Researcher: Which surface of the target does the binder cover?

Modeller: The target is a cyanobacterial antibiotic biosynthesis monooxygenase, and the nanobody covers a patch of helices, a loop and the adjoining strand. The structures and binding outcomes here are all computed, with no experimental measurements behind them.

Researcher: Here is the target sequence: MTILTVIARIQAKPGMEKQMQQDLLDIVKPTRSEAGCITFDLLTDTNNPTIFMLYENWESQAALDAHFEQPYVKRVLAAYEVTLAEPIVANFLRKIEP

And the starting nanobody: QVQLVESGGGLVQPGGSLRLSCAASGFTVSRYGMAWFRQAPGKEREGVSWLSARSDITTYVDSVKDRFTISRHNANNTVYLQMNMLKPEDTAIYYCAASFFASAFTSPSYYAYWGQGTQVTVSS

Folding the sequences together gives this model.
């Protein structure tokens, strides 16, 4: 079936970079254990320490929706009120094969 | 502090119209995905309409398509739901919701902020 790829840009408020990194890092291992999670990588921008990226692959939209119901994810979403600088920009993608 | 306040609900006859307003404070509606959800008595909350930031992309649940229109007015930081040709099955509490994402996803799981709701009653 079609793998759902997500690239999300998450920008921390200045001074909240370490907190944002820890919040996101805490969900990496649990997320990778979720049914339908293929890839879940946390990345930081080498030029701008406030910018984090998530690179994700999911088996289905349903798997991604279930991910947002997880208590550890809801905890990070709640923390965004203090930590998030800009709206999260997420692109939902499918691979184009040669 | 983010707040969403819905208004414009009321009692209306079948075939009538109402315009719901969602006034936002503590964030900018043009930057975030916005949505309307509703909950009828004894039923689960269901999505009604979704509006993504940065574009004019709007989505509607099939039962309201061509009758309801979601829109955004940036100068007053308000999202609207124009409801035309109202039916008794549209009777519900209508909730405005905002996401941390720029896109407006259909699942309520993506919405962090919710208003207290405004009652719409369609009765003959």

Numbering runs sequentially along each chain, without an antibody scheme. The first variant has R31K in CDR1 and F100W in CDR3. R31 forms a salt bridge with the target's E86 and touches P87, while F100 rests on its L77, Y80 and L84. Is this at least as good as the start?

Modeller: Yes, it is predicted to be far better and becomes the current lead. K31 keeps P87 but loses the salt bridge. W100 keeps the old contacts, reaches the target's E81 and hydrogen-bonds to the L77 backbone. The larger ring and its NH probably help, though the changes are not separated.

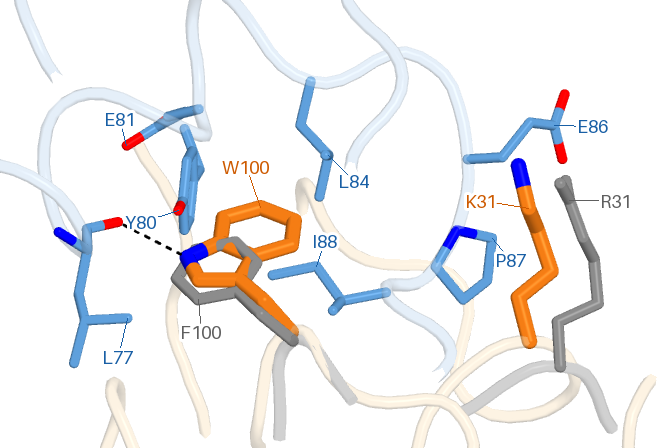
F100W and R31K near the target's L77, Y80, E86 and P87, with old side chains gray, new ones orange and target residues blue. The close-ups each come from a single predicted structure, whose polar contacts are dashed; the text follows the consensus of the predictions, so the two can differ.

Researcher: Take Y32L and Y110K. Y32 lies against the target's P87, and Y110, in CDR3, hydrogen-bonds to its Q61 and D65 and covers F68 and F92. Is binding preserved?

Modeller: No, predicted binding drops sharply. No reliable bound arrangement emerges, so there are no contacts to interpret. Losing either aromatic ring could be responsible.

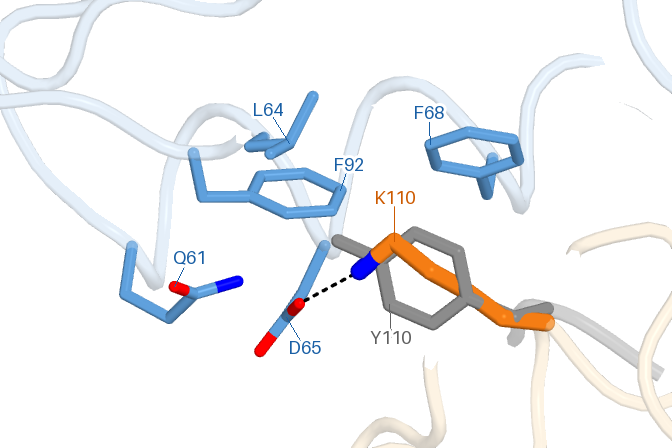
Y110K beside the target's Q61, D65, F68 and F92.

Researcher: W100 spans the target's L77, Y80, E81 and L84. Is W100Y alone an improvement?

Modeller: No, it is a large predicted regression. Tyrosine keeps the backbone hydrogen bond to the target's I88, but its ring touches only L77, and the bond to that residue's backbone goes. Its hydroxyl may fit poorly in this largely nonpolar site.

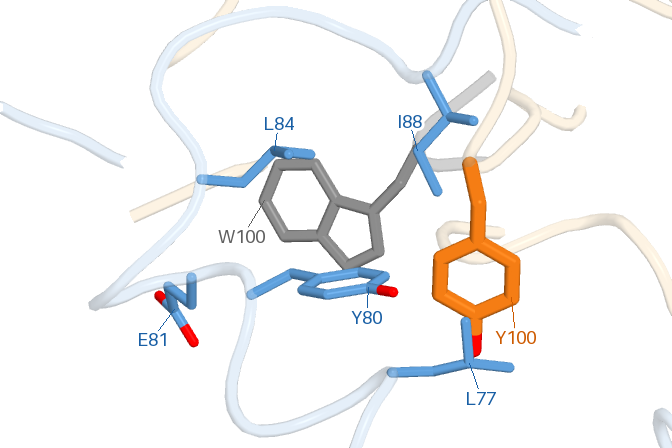
W100Y among the target's L77, Y80, E81 and L84.

Researcher: Consider K31T, Y110Q and Y113H. K31 touches the target's P87, Y110 spans its Q61, D65, F68 and F92, and Y113, in CDR3, hydrogen-bonds to its E81. Do these make the binder less effective?

Modeller: Yes, much less effective in the prediction. T31 only grazes P87, Q110 retains just F68, and H113 has no stable partner. The shorter side chains seem unable to cover the same ground, but the blame cannot be divided.

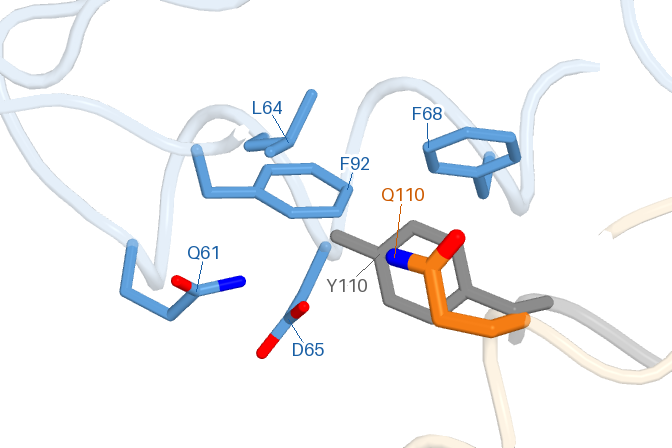
Y110Q near the target's Q61, D65, F68 and F92.

Researcher: In CDR3, F101 nestles against the target's F68, I88 and A90, and A102 pairs backbones with I88. Does F101L with A102Y at least match the current lead?

Modeller: No, it is predicted to fall far short. L101 touches only I88, while Y102 keeps the backbone bond and adds the target's P87 and V89. Lost aromatic packing, extra bulk beside the backbone pairing, or both could explain it.

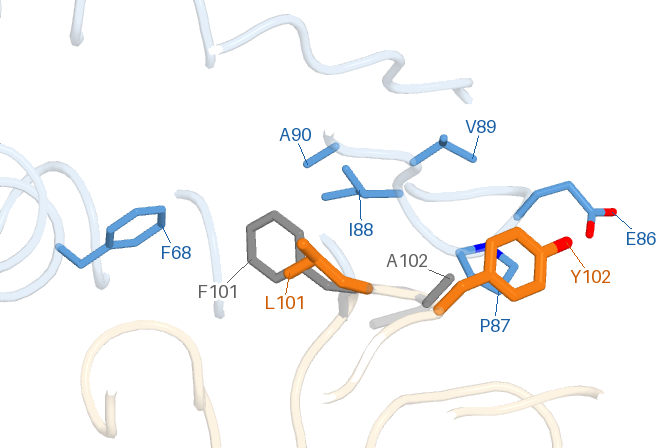
F101L and A102Y by the target's F68, P87, I88, V89 and A90.

Researcher: Now Y32N, F101G and S109D. Y32 touches the target's P87, F101 its F68, I88 and A90, and S109, in CDR3, touches its F68 and hydrogen-bonds to E69 and the D65 backbone. Does binding hold up?

Modeller: No, it is predicted to be greatly reduced, with no trustworthy placement of the binder. Removing the rings and bringing an aspartate toward acidic target residues are both plausible causes.

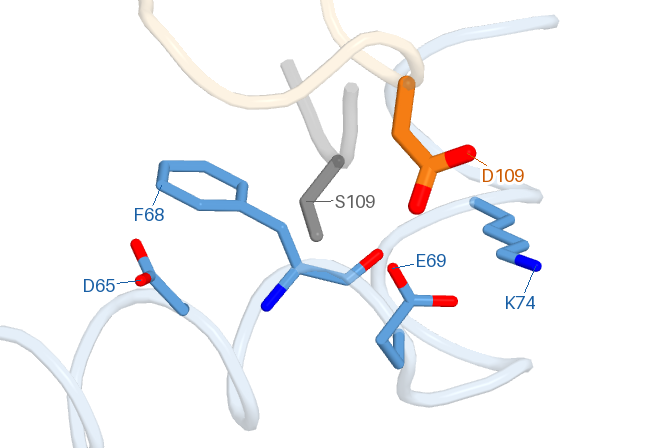
S109D near the target's D65, F68 and E69.

Researcher: What about Y32R, S109A and Y113F? The old residues meet the target at P87, at D65, F68 and E69, and at E81, respectively. Is that an improvement?

Modeller: No, the prediction is much worse. R32 still touches P87, but A109 keeps only F68 and F113 loses steady contact. Those two lack the hydroxyls that hydrogen-bonded to the target, which may account for part of the decline.

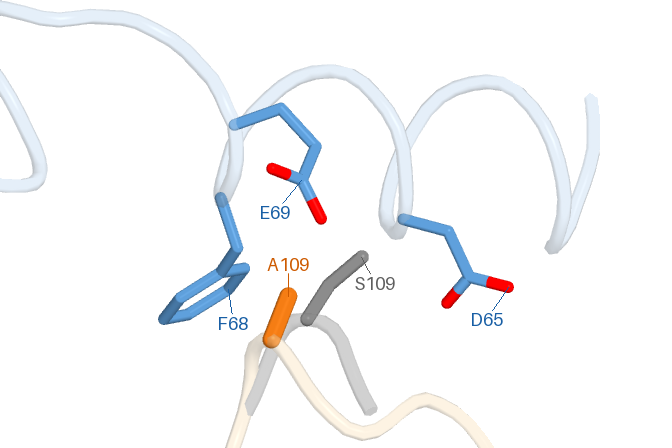
S109A beside the target's D65, F68 and E69.

Researcher: Y110W alone replaces the tyrosine that bonds to the target's Q61 and D65 and covers F68 and F92. Is the binder less effective?

Modeller: No, it is predicted to be about equally effective, so the current lead keeps tyrosine. W110 gives up Q61, retains D65, F68 and F92, and adds the target's L64. Either large aromatic with a hydrogen-bond donor seems to suit this site.

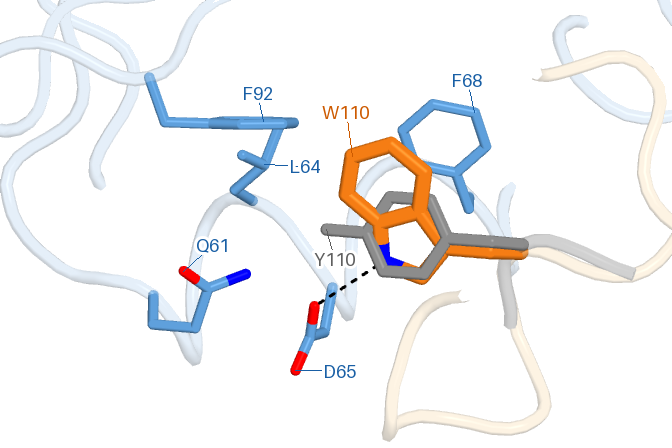
Y110W among the target's Q61, L64, D65, F68 and F92.

Researcher: Take S103D, T106S and S107R in CDR3. S103 and T106 have no steady target contact, and S107 just brushes the target's D65. Does this variant meet the current lead's standard?

Modeller: Yes, it is predicted to surpass it, and all three changes carry forward. R107 forms a salt bridge with D65, D103 grazes the target's A90, and S106 makes no lasting contact. The binder's R54, in CDR2, also gains hydrogen bonds to the target's N91 and A90 backbone. The charge pair is a likely contributor, though it is not isolated.

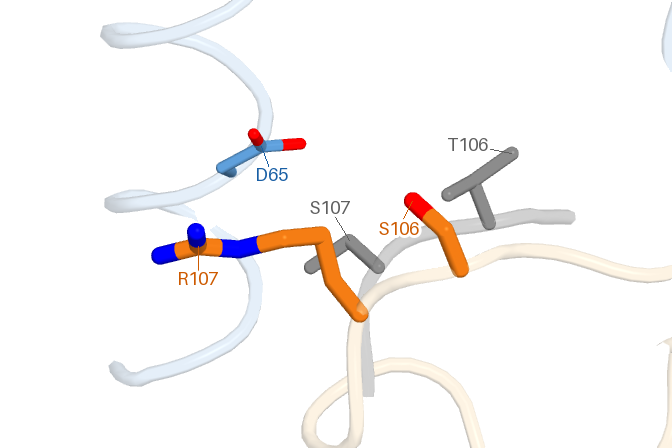
S107R and T106S with the target's D65.

Researcher: K31 now has a salt bridge with the target's E86, and W100 still spans its L77, Y80, E81 and L84. Is binding preserved on reverting them with K31R and W100F?

Modeller: No, predicted binding is reduced. R31 keeps the salt bridge and adds the target's P87. F100 touches the same residues as tryptophan but cannot hydrogen-bond to the L77 backbone. That points toward the indole NH, although position 31 changes too.

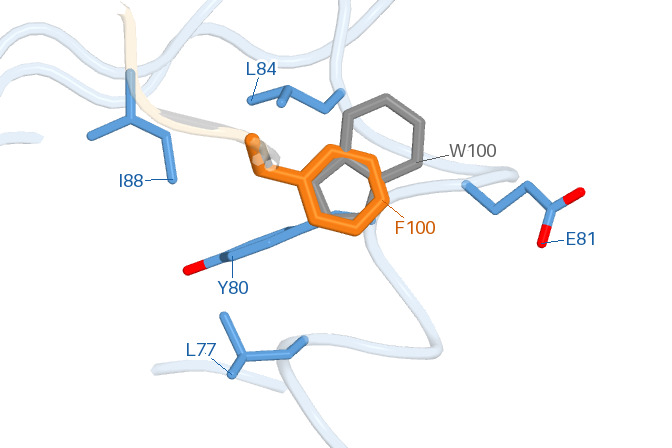
W100F against the target's L77, Y80, E81 and L84.

Researcher: Consider Y32V, A102Y and S109M. Y32 touches the target's P87, A102 pairs with its I88 backbone, and S109 lies against its F68 and E69. Does this improve binding?

Modeller: No, it is a large computed setback. V32 loses P87, Y102 adds the target's P87 and V89, and M109 trades E69 for D65. The binder's R54 and F105 also lose their contacts along the target strand, so the bulkier residues may be displacing the loops.

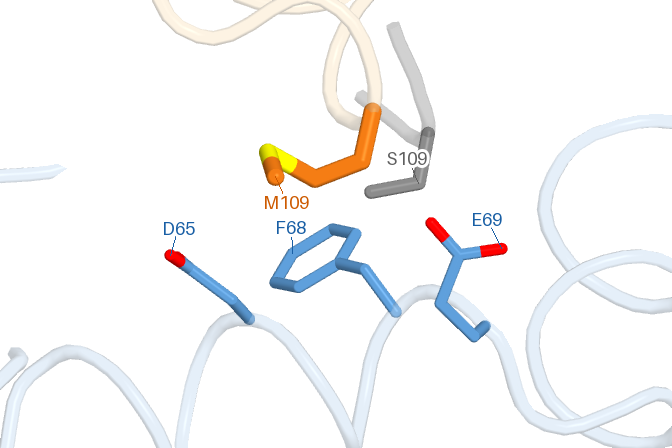
S109M near the target's D65, F68 and E69.

Researcher: G33, in CDR1, has no steady contact with the target. Does G33V make the binder less effective?

Modeller: No, it is predicted to be more effective and becomes the current lead. V33 makes no steady contact either. However, K31 gains a hydrogen bond to the target's A85 backbone, W100 leans on its I88, and R54 leaves A90 and N91 for a salt bridge with E86. Valine may steady the loops from within the nanobody.

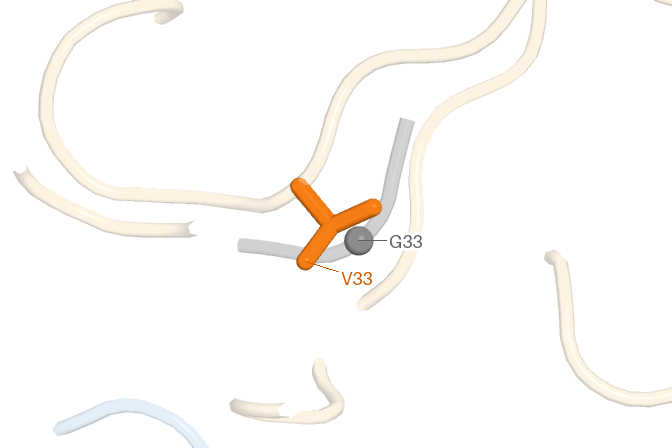
G33V, with no target residue close enough to be drawn.

Researcher: In CDR3, F105 rests on the target's F92, and Y113 touches and hydrogen-bonds to its E81. Is F105L with Y113E at least as good as the current lead?

Modeller: No, it is predicted to be far worse. L105 hardly reaches F92, and E113 loses steady contact. Reduced ring packing and repulsion between the glutamates could each contribute.

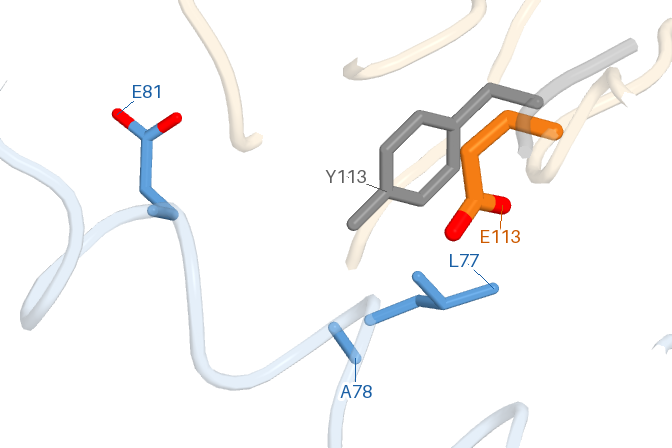
Y113E near the target's L77, A78 and E81.

Researcher: A102 now touches the target's P87 as well as pairing with its I88 backbone. Is binding preserved with A102L alone?

Modeller: No, predicted binding falls steeply. L102 keeps those contacts, and Y110 slips off the target's L64, which hardly explains so large a drop. Since both A102Y variants also fare badly, I infer that this position has little room for bulk.

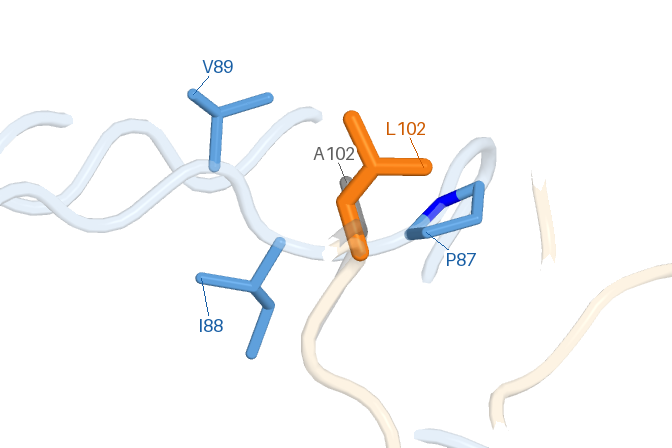
A102L beside the target's P87, I88 and V89.

Researcher: R54 has its salt bridge with the target's E86, and Y110 bonds to its Q61 and covers L64, F68 and F92. Is R54W with Y110V an improvement?

Modeller: No, it is predicted to be much worse, and no dependable complex forms. Losing the charge pair or the broad ring could be the cause.

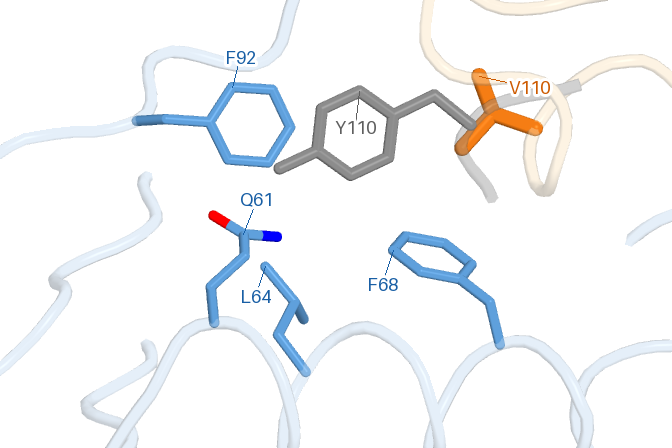
Y110V near the target's Q61, L64, F68 and F92.

Researcher: Take K31R, W100F and Y110L. K31 bonds to the target's A85 backbone, W100 spans its L77, Y80, E81, L84 and I88, and Y110 its Q61, L64, F68 and F92. Is the binder less effective?

Modeller: Yes, far less effective as modelled. R31 bonds to the target's L84 backbone instead and approaches its like-charged K13. F100 loses the L77 hydrogen bond and the packing against I88, while L110 keeps only F68 and F92. Repulsion and thinner coverage probably add up.

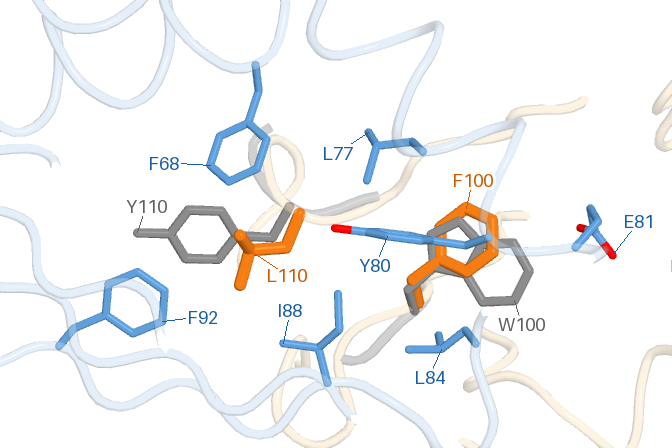
W100F and Y110L with the target's F68, L77, Y80, I88 and F92.

Researcher: Which design is best overall?

Modeller: The G33V variant, which also carries R31K, F100W, S103D, T106S and S107R. It has a confidently modelled interface and is predicted to bind far better than the start.

Its sequence is: QVQLVESGGGLVQPGGSLRLSCAASGFTVSKYVMAWFRQAPGKEREGVSWLSARSDITTYVDSVKDRFTISRHNANNTVYLQMNMLKPEDTAIYYCAASWFADAFSRPSYYAYWGQGTQVTVSS

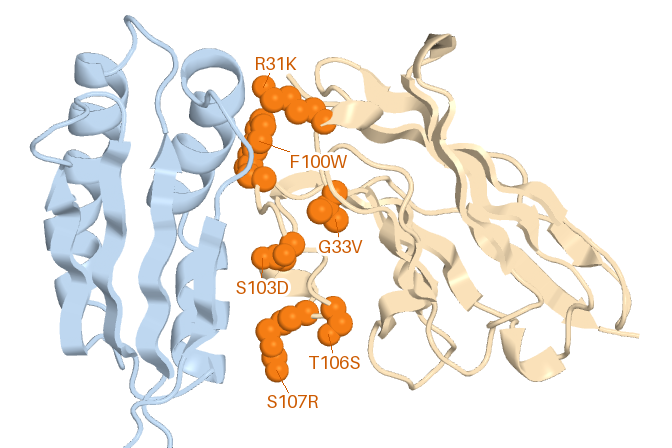
The whole final complex, with the target pale blue, the binder pale orange and side chains that differ from the start as orange spheres.

Researcher: So what does this target want from a binder?

Modeller: The predictions favor an aromatic-rich CDR3 whose backbone pairs with the target's I88 at binder positions 100 and 102. They prefer tryptophan at 100, against the target's L77 and Y80, a small alanine at 102, and tyrosine or tryptophan at 110, over its F68 and F92. Valine at 33 appears to help indirectly.

Evidence from combined changes is less certain, but supports keeping F101, F105, Y32 and S109, and facing the target's acidic D65, E86 and E81 with R107, R54 and Y113, respectively. The predictions argue against tyrosine at 100, bulk at 102, non-aromatic residues at 110, and acids at 109 or 113, where the target is already negatively charged.